# A nanobody against a carrier domain

The target is a carrier domain-containing protein from the bacterial family Rhodanobacteraceae. The site considered here combines a helical stretch, where hydrophobic and acidic side chains lie close together, with the loop that follows it.

Target sequence: MTEPQSIDAIRDQVFAIIAKQAKIDVATIRNDSTLKDLGVASLDAIEVIFDIEEHFDIHFPDQGTNFDTDTVQHLIDAVVAAQAAGGEGGAQ

Starting nanobody (VHH) sequence: QLQLVESGGGLVQAGGSMRLSCAASGSIGNYLMGWHRQAPGKQRELVAAILLSLAGADDSVKGRFTISRDNTKNTVYLQMNSLKVEDTAVYYCARSDRSSRGFSYWGQGTQVTVSS

The two are predicted to dock like this:
Amino acid sequence: MTEPQSIDAIRDQVFAIIAKQAKIDVATIRNDSTLKDLGVASLDAIEVIFDIEEHFDIHFPDQGTNFDTDTVQHLIDAVVAAQAAGGEGGAQ
Amino acid sequence: QLQLVESGGGLVQAGGSMRLSCAASGSIGNYLMGWHRQAPGKQRELVAAILLSLAGADDSVKGRFTISRDNTKNTVYLQMNSLKVEDTAVYYCARSDRSSRGFSYWGQGTQVTVSS
């Protein structure tokens, strides 16, 4: 049984995924950073999003999400929203 | 099972343009989609990928190739401009399996030949 993750825990995990892909110190990442600001090229940004979906076992929606210009905070918010929408931890 | 069918390849003169299409038999909207190519004697290489609103291309084709998709038609496109002889290859459409990193579903490929 997986406990709900805190927003702080989700943020830390998102930061870690970004830091690993960008090969930077996680301490340099801020909530208001964009992937572009952190030096994540377009193909690498796609890998970040894919890694996040895989890590959290979620699927971001096709619409309403624009990671091209959004901050890391918006990405964290999208994870939280996707978890809430996909809260099907096998219940049926 | 998901099937991917590429079309639009053929012969084109250097400097020309060509648009490839990849028709999927199932949903592609939430999946990482990619175009790969394999030139004779070379390893298959990722050329462009798209996930959600993010699209990107390898540096070797950046500014010349653009990936896009139409989820209502389950189709992915590769617009290739300013083609070079070096772009000659078989081009493959691919989709990821969300349970693993990488591409699990592949089309049969379409030949693109760029003549000087």
């Amino acid at each position: 049984m997986t406990e709900p993750q805190s927003i702080d825990a989700i943020r830390d995990q998102v930061f870690a995924i970004i830091a690993k892909q960008a090969k930077i110190d996680v301490a340099t990442i801020r909530n208001d950073s964009t992937l572009k600001d952190l030096g994540v090229a377009s193909l690498d940004a796609i890998e970040v999003i894919f890694d996040i979906e895989e890590h959290f076992d979620i699927h971001f929606p096709d619409q309403g999400t624009n990671f091209d210009t959004d901050t890391v905070q918006h990405l964290i918010d999208a994870v939280v929203a996707a978890q809430a929408a996909g809260g099907e931890g096998g219940a049926q | 099972q998901l099937q991917l069918v590429e079309s639009g390849g053929g012969l084109v003169q250097a400097g020309g343009s060509m648009r490839l299409s990849c028709a999927a038999s199932g949903s592609i909207g939430n999946y990482l989609m990619g175009w790969h190519r394999q030139a004779p004697g070379k390893q298959r290489e990722l050329v462009a990928a798209i996930l959600l609103s993010l699209a990107g291309a390898d540096d070797s084709v950046k500014g010349r190739f653009t990936i896009s998709r139409d989820n209502t038609k389950n189709t992915v496109y590769l617009q290739m401009n300013s083609l070079k002889v070096e772009d000659t290859a078989v081009y493959y459409c691919a989709r990821s399996d969300r349970s693993s990193r990488g591409f699990s579903y592949w089309g049969q490929g379409t030949q693109v030949t760029v003549s000087s």

Residues are numbered sequentially along each chain, not by an antibody convention. All structures and effects on binding are computed, not measured. Each candidate is made from the running best and compared with it. At first this is the starting nanobody, which the calculation cannot place reliably on the target.

## The three CDR loops

The first candidate, R98Y in CDR3, is neither favored nor disfavored by the calculation. Exchanging a positive charge for an aromatic ring leaves the binding geometry unresolved, and the mutation is not kept.

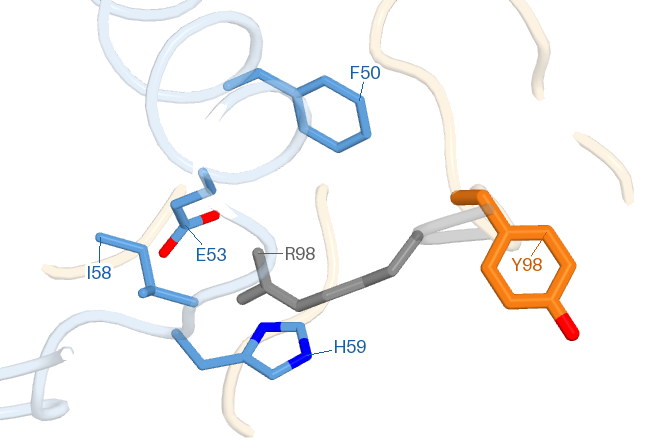
R98Y is shown with the old side chain in gray, the new one in orange, and target residues, including Phe50, Glu53 and His59, in blue. Here and below, any dashes link polar atoms that lie close in one sampled model; the text counts only contacts that most of the models share.

L54N, in CDR2, leaves the predicted stability about the same. The new amide forms a hydrogen bond to the backbone of target Thr65, but this brings no net advantage, so the starting design remains the running best.

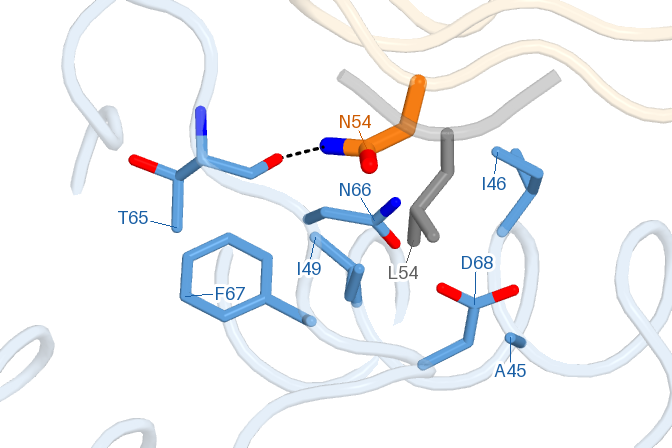
L54N is shown with target Ile46, Ile49, Thr65 and Phe67.

L54H, at the same position, also makes no appreciable difference to the calculation. Neither leucine nor histidine gives a dependable placement, and leucine stays.

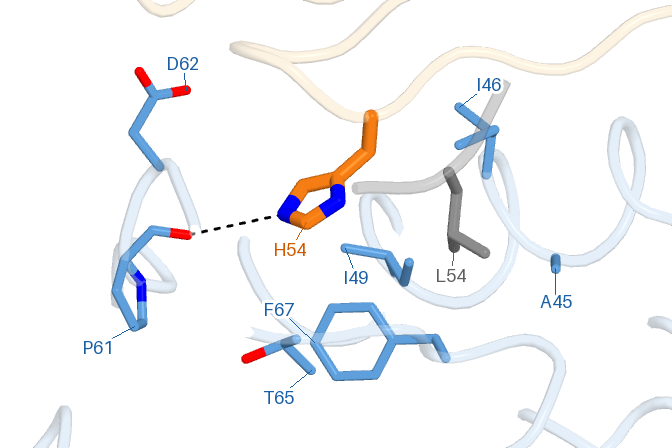
L54H appears beside target Ile46, Ile49, Asp62 and Phe67.

L32W, in CDR1, is predicted to be about neutral. The much larger side chain does not settle how the nanobody sits, and it is set aside.

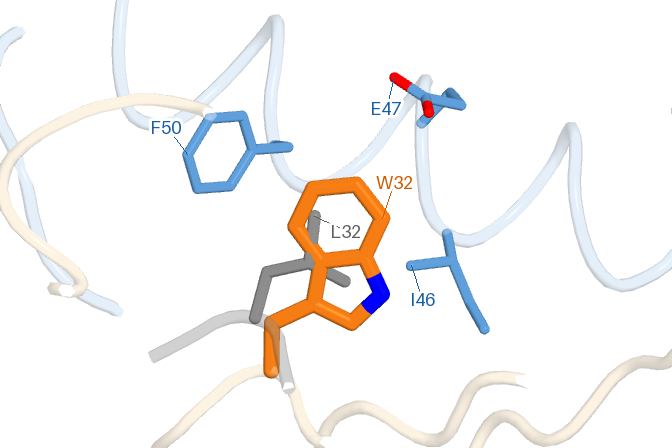
L32W is shown with target Ile46, Glu47 and Phe50.

L54W+R98N is disfavored by the calculation. It adds bulk to CDR2 and removes a charge from CDR3, but there are no trustworthy contacts to interpret, and the two effects cannot be separated.

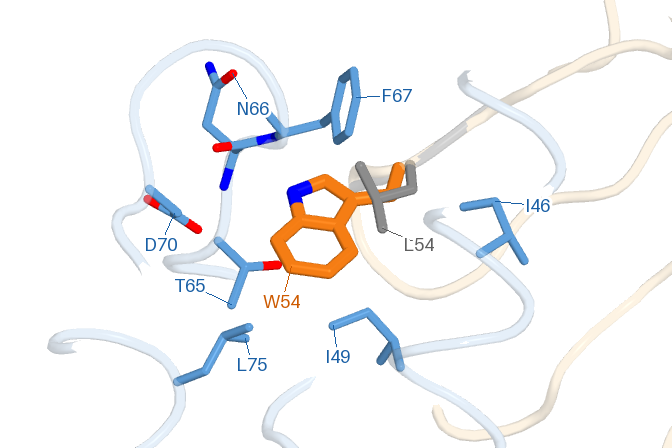
L54W is shown with target Ile46, Ile49, Thr65 and Phe67.

S53F is predicted to destabilize the complex. A small polar CDR2 residue becomes a large hydrophobic one, though the uncertain geometry leaves the cause of the loss open.

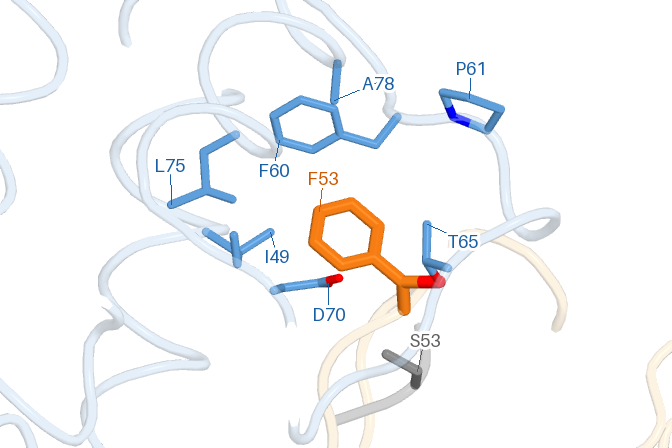
S53F appears with target Ile49, Phe60, Pro61 and Thr65.

The calculation disfavors L51V, also in CDR2. Valine is shorter than leucine and may reach a partner surface less easily, but no reliable contacts confirm this. The starting sequence is still the running best.

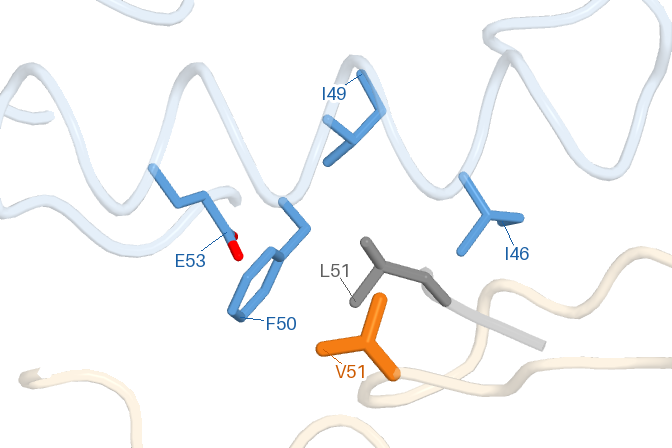
L51V is shown with target Ile46, Ile49, Phe50 and Glu53.

## The target helix and its margins

S99H, in CDR3, is predicted to stabilize the complex and becomes the running best. The nanobody now adopts a well-defined position, with its His99 resting against target His59, just beyond the helix. An imidazole ring offers a flat packing surface that serine lacks, which plausibly helps locate the loop.

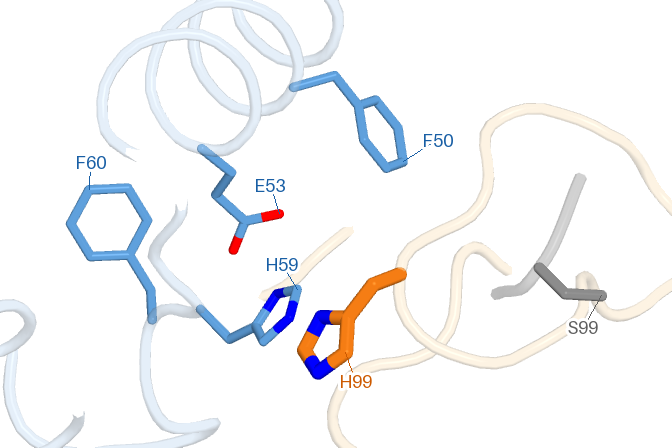
S99H is shown with target Phe50, Glu53, His59 and Phe60, with the old binder superimposed on the new pose.

L51M+A55L, made with His99 in place, is strongly disfavored by the calculation. In the running best, binder Leu51 lies against target Ile46, Ile49 and Phe50, while the backbone of binder Ala55 forms a hydrogen bond to target Ser42. With both mutations, the defined placement is lost. A more flexible chain at 51 or crowding at 55 could be responsible, and neither mutation is kept.

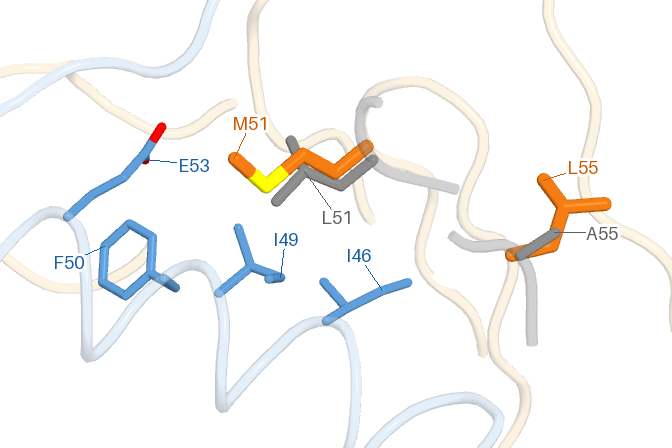
L51M+A55L is shown with target Ile46, Ile49, Phe50 and Glu53.

R101K, in CDR3, is predicted to destabilize the complex. Binder Arg101 lies along target Glu47 and Phe50 and forms salt bridges with Glu47, Asp51 and Glu54. Lysine contacts Phe50 and Glu54 but makes none of these bridges. Positive charge alone seems insufficient: the broad guanidinium group of arginine can donate hydrogen bonds to several carboxylates spaced along a helix, which is harder for the compact amine of lysine.

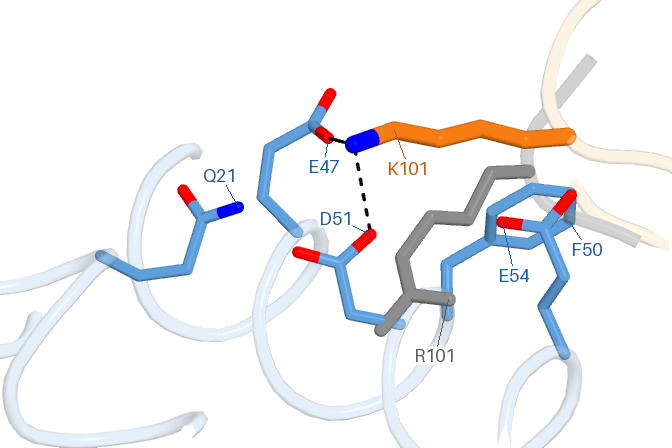
R101K is shown with target Glu47, Phe50, Asp51 and Glu54, with the old binder overlaid on the new pose.

L54H, now tried alongside His99, is disfavored by the calculation. Binder Leu54 nestles against target Ala45, Ile46, Ile49, Phe67 and Asp68, whereas histidine only grazes this patch. Hydrogen bonds from binder Ser53 to target Asn66 and from the binder Ala55 backbone to target Ser42 disappear, although the binder Ala57 backbone picks up Ser42. The polar ring apparently fits this largely hydrophobic spot poorly. Its earlier neutrality may mean that there was then no settled interface to disturb.

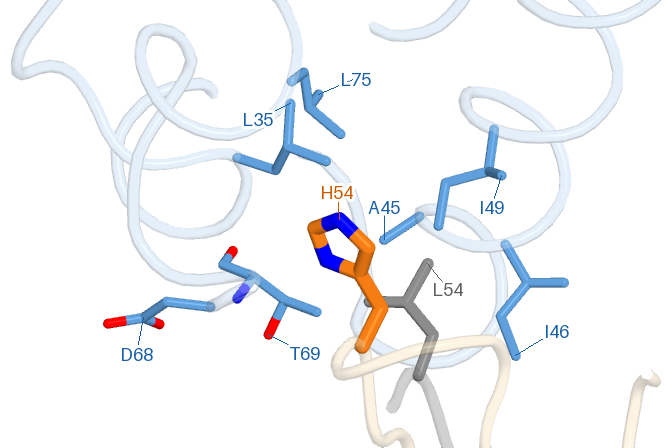
L54H appears with target Ala45, Ile46, Ile49 and Asp68.

L32M is predicted to make the complex less stable. Binder Leu32 contacts both Ile46 and Phe50 of the target, while methionine retains only Phe50. In this geometry, a branched side chain seems to span the pair better than a linear one.

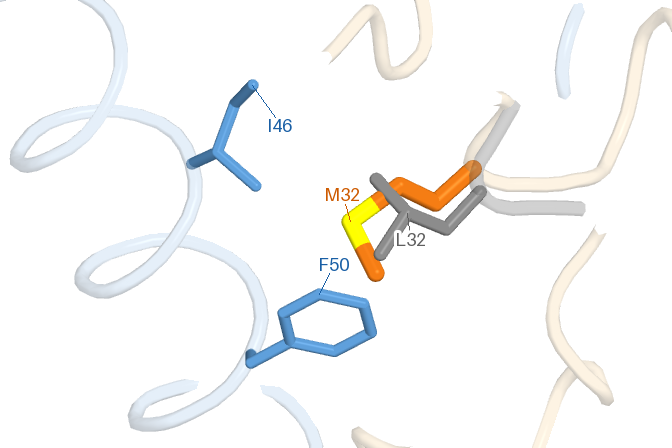
L32M is shown with target Ile46 and Phe50.

The calculation disfavors I50M+H99S. Beforehand, binder Ile50 only brushes target Ile46 and binder His99 rests on target His59; afterward, the nanobody cannot be placed with confidence. The result agrees with the earlier benefit of histidine at 99, although the methionine may also contribute. The running best still carries S99H alone.

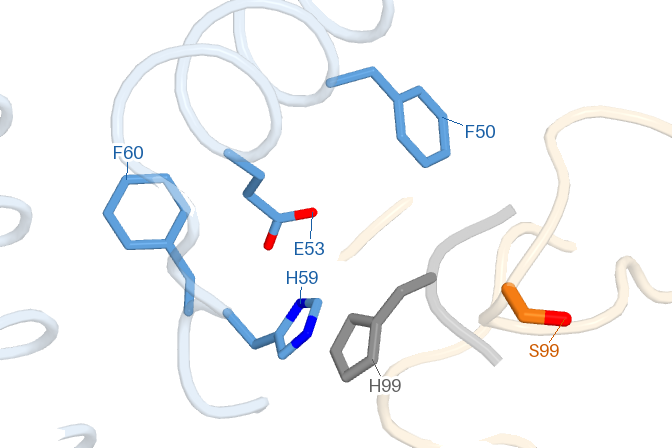
H99S is shown with target Phe50, Glu53, His59 and Phe60, with the variant superimposed on the earlier design's pose.

L51F is favored by the calculation and is carried forward. Phenylalanine keeps the contacts of leucine with target Ile46, Ile49 and Phe50 and extends to Glu53. Fuller coverage of the helix is a plausible reason, consistent with the poorer result for the smaller valine.

The surrounding interface also shifts. New hydrogen bonds join binder Ser53 to the target Thr65 backbone, binder Arg98 to target His59, and binder His99 to target Glu53. Binder Asn30 loses its packing against target Asp62, and the hydrogen bonds from binder Ser53 and Ala55 to target Asn66 and Ser42, respectively, are lost. The gain may therefore reflect more than the ring's own contacts.

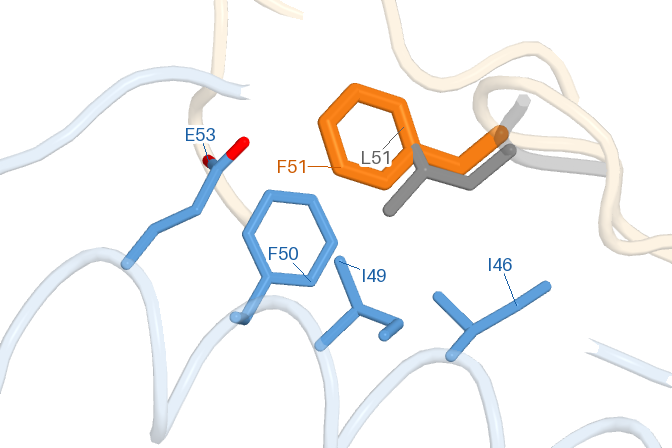
L51F appears with target Ile46, Ile49, Phe50 and Glu53.

## The start of the helix and the target loop

A57E, in CDR2, leaves the predicted stability essentially unchanged and is not kept. Alanine has only glancing contact with target Ser42 and Leu43, and glutamate only with Leu43. This side chain probably sits at the rim, where a charge can remain in water.

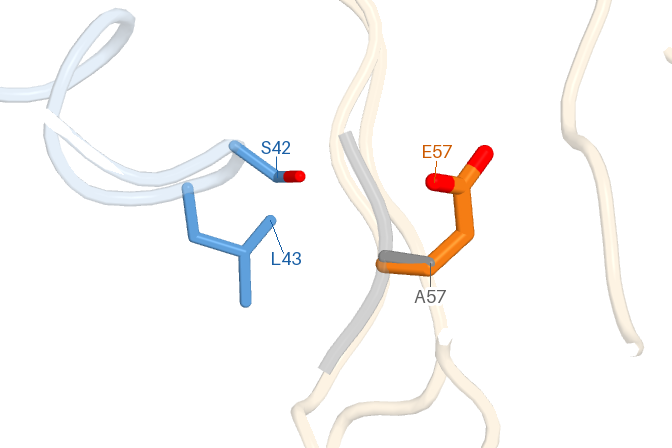
A57E is shown with target Ser42 and Leu43.

L54T is predicted to stabilize the complex and joins the running best. Threonine preserves the packing against target Ala45, Ile46 and Ile49, and trades that against Phe67 and Asp68 for a hydrogen bond to the Phe67 backbone. Nearby, binder Ser53 gives up its own bond to that backbone and gains a main-chain hydrogen bond to target Asn66, while binder Leu52 loses its packing against Phe67.

With a methyl and a hydroxyl on one short branch, threonine seems suited to a place where hydrophobic side chains meet exposed backbone. Polarity alone is an unlikely explanation, since asparagine and histidine bring no gain in the earlier candidates.

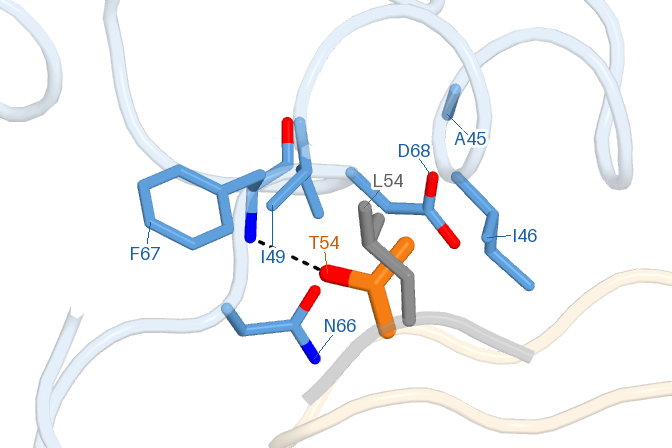
L54T is shown with target Ala45, Ile46, Ile49, Asn66 and Phe67.

G29S+A55P is favored by the calculation, and both mutations are kept. In CDR1, Gly29 scarcely reaches target Asp62, whereas serine forms a hydrogen bond to it. In CDR2, proline remains as peripheral as alanine, skimming target Ser42 and Ile46, and Asn66 in place of Asp68. Binder Leu52 now lies against target Asp62, and binder Ser53 exchanges its packing and hydrogen bond with target Asn66 for contact with Gly64. The added hydroxyl, a loop stiffened by proline, or both could explain the gain, as no candidate tests either alone.

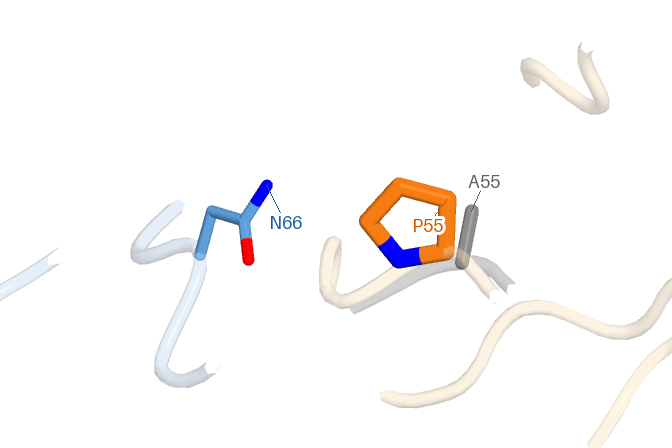
A55P is shown with target Asn66.

## The interface as a whole

The best design overall is G29S+L51F+L54T+A55P+S99H. The calculation favors it strongly over the starting nanobody, and its interface is modelled with confidence.

Final sequence: QLQLVESGGGLVQAGGSMRLSCAASGSISNYLMGWHRQAPGKQRELVAAIFLSTPGADDSVKGRFTISRDNTKNTVYLQMNSLKVEDTAVYYCARSDRHSRGFSYWGQGTQVTVSS

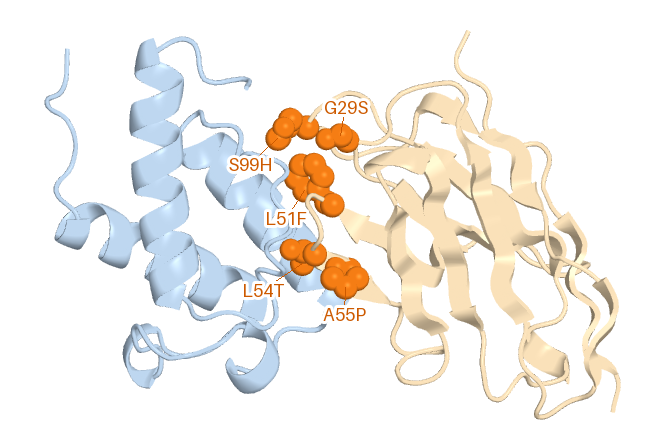
The final complex is shown with the target in pale blue, the binder in pale orange, and the side chains that differ from the start as orange spheres.

On the target helix, the predictions favor hydrophobic coverage bordered by charge pairing. An aromatic ring at binder position 51 covers target Ile49, Phe50 and Glu53, with leucine at 32 also against Phe50. Arginine at binder position 101 spans the acidic row of target Glu47, Asp51 and Glu54, and histidine at 99 engages both target Glu53 and His59.

Toward the target loop, they favor compact side chains that can form hydrogen bonds: threonine at binder position 54 for the target Phe67 backbone, and serine at 29 for target Asp62, the latter supported only together with proline at 55. The final model also pairs binder Arg98 with target His59, framework Arg69 with target Asp62, and framework Leu46 with target Leu43, although no candidate tests these contacts in the settled interface.

The predictions argue against lysine at binder position 101, methionine at 32, valine at 51, phenylalanine at 53 and histidine at 54, and most strongly against L51M+A55L. Several of these mutations preserve charge or hydrophobicity, which suggests that this site also selects for the shape and reach of each side chain.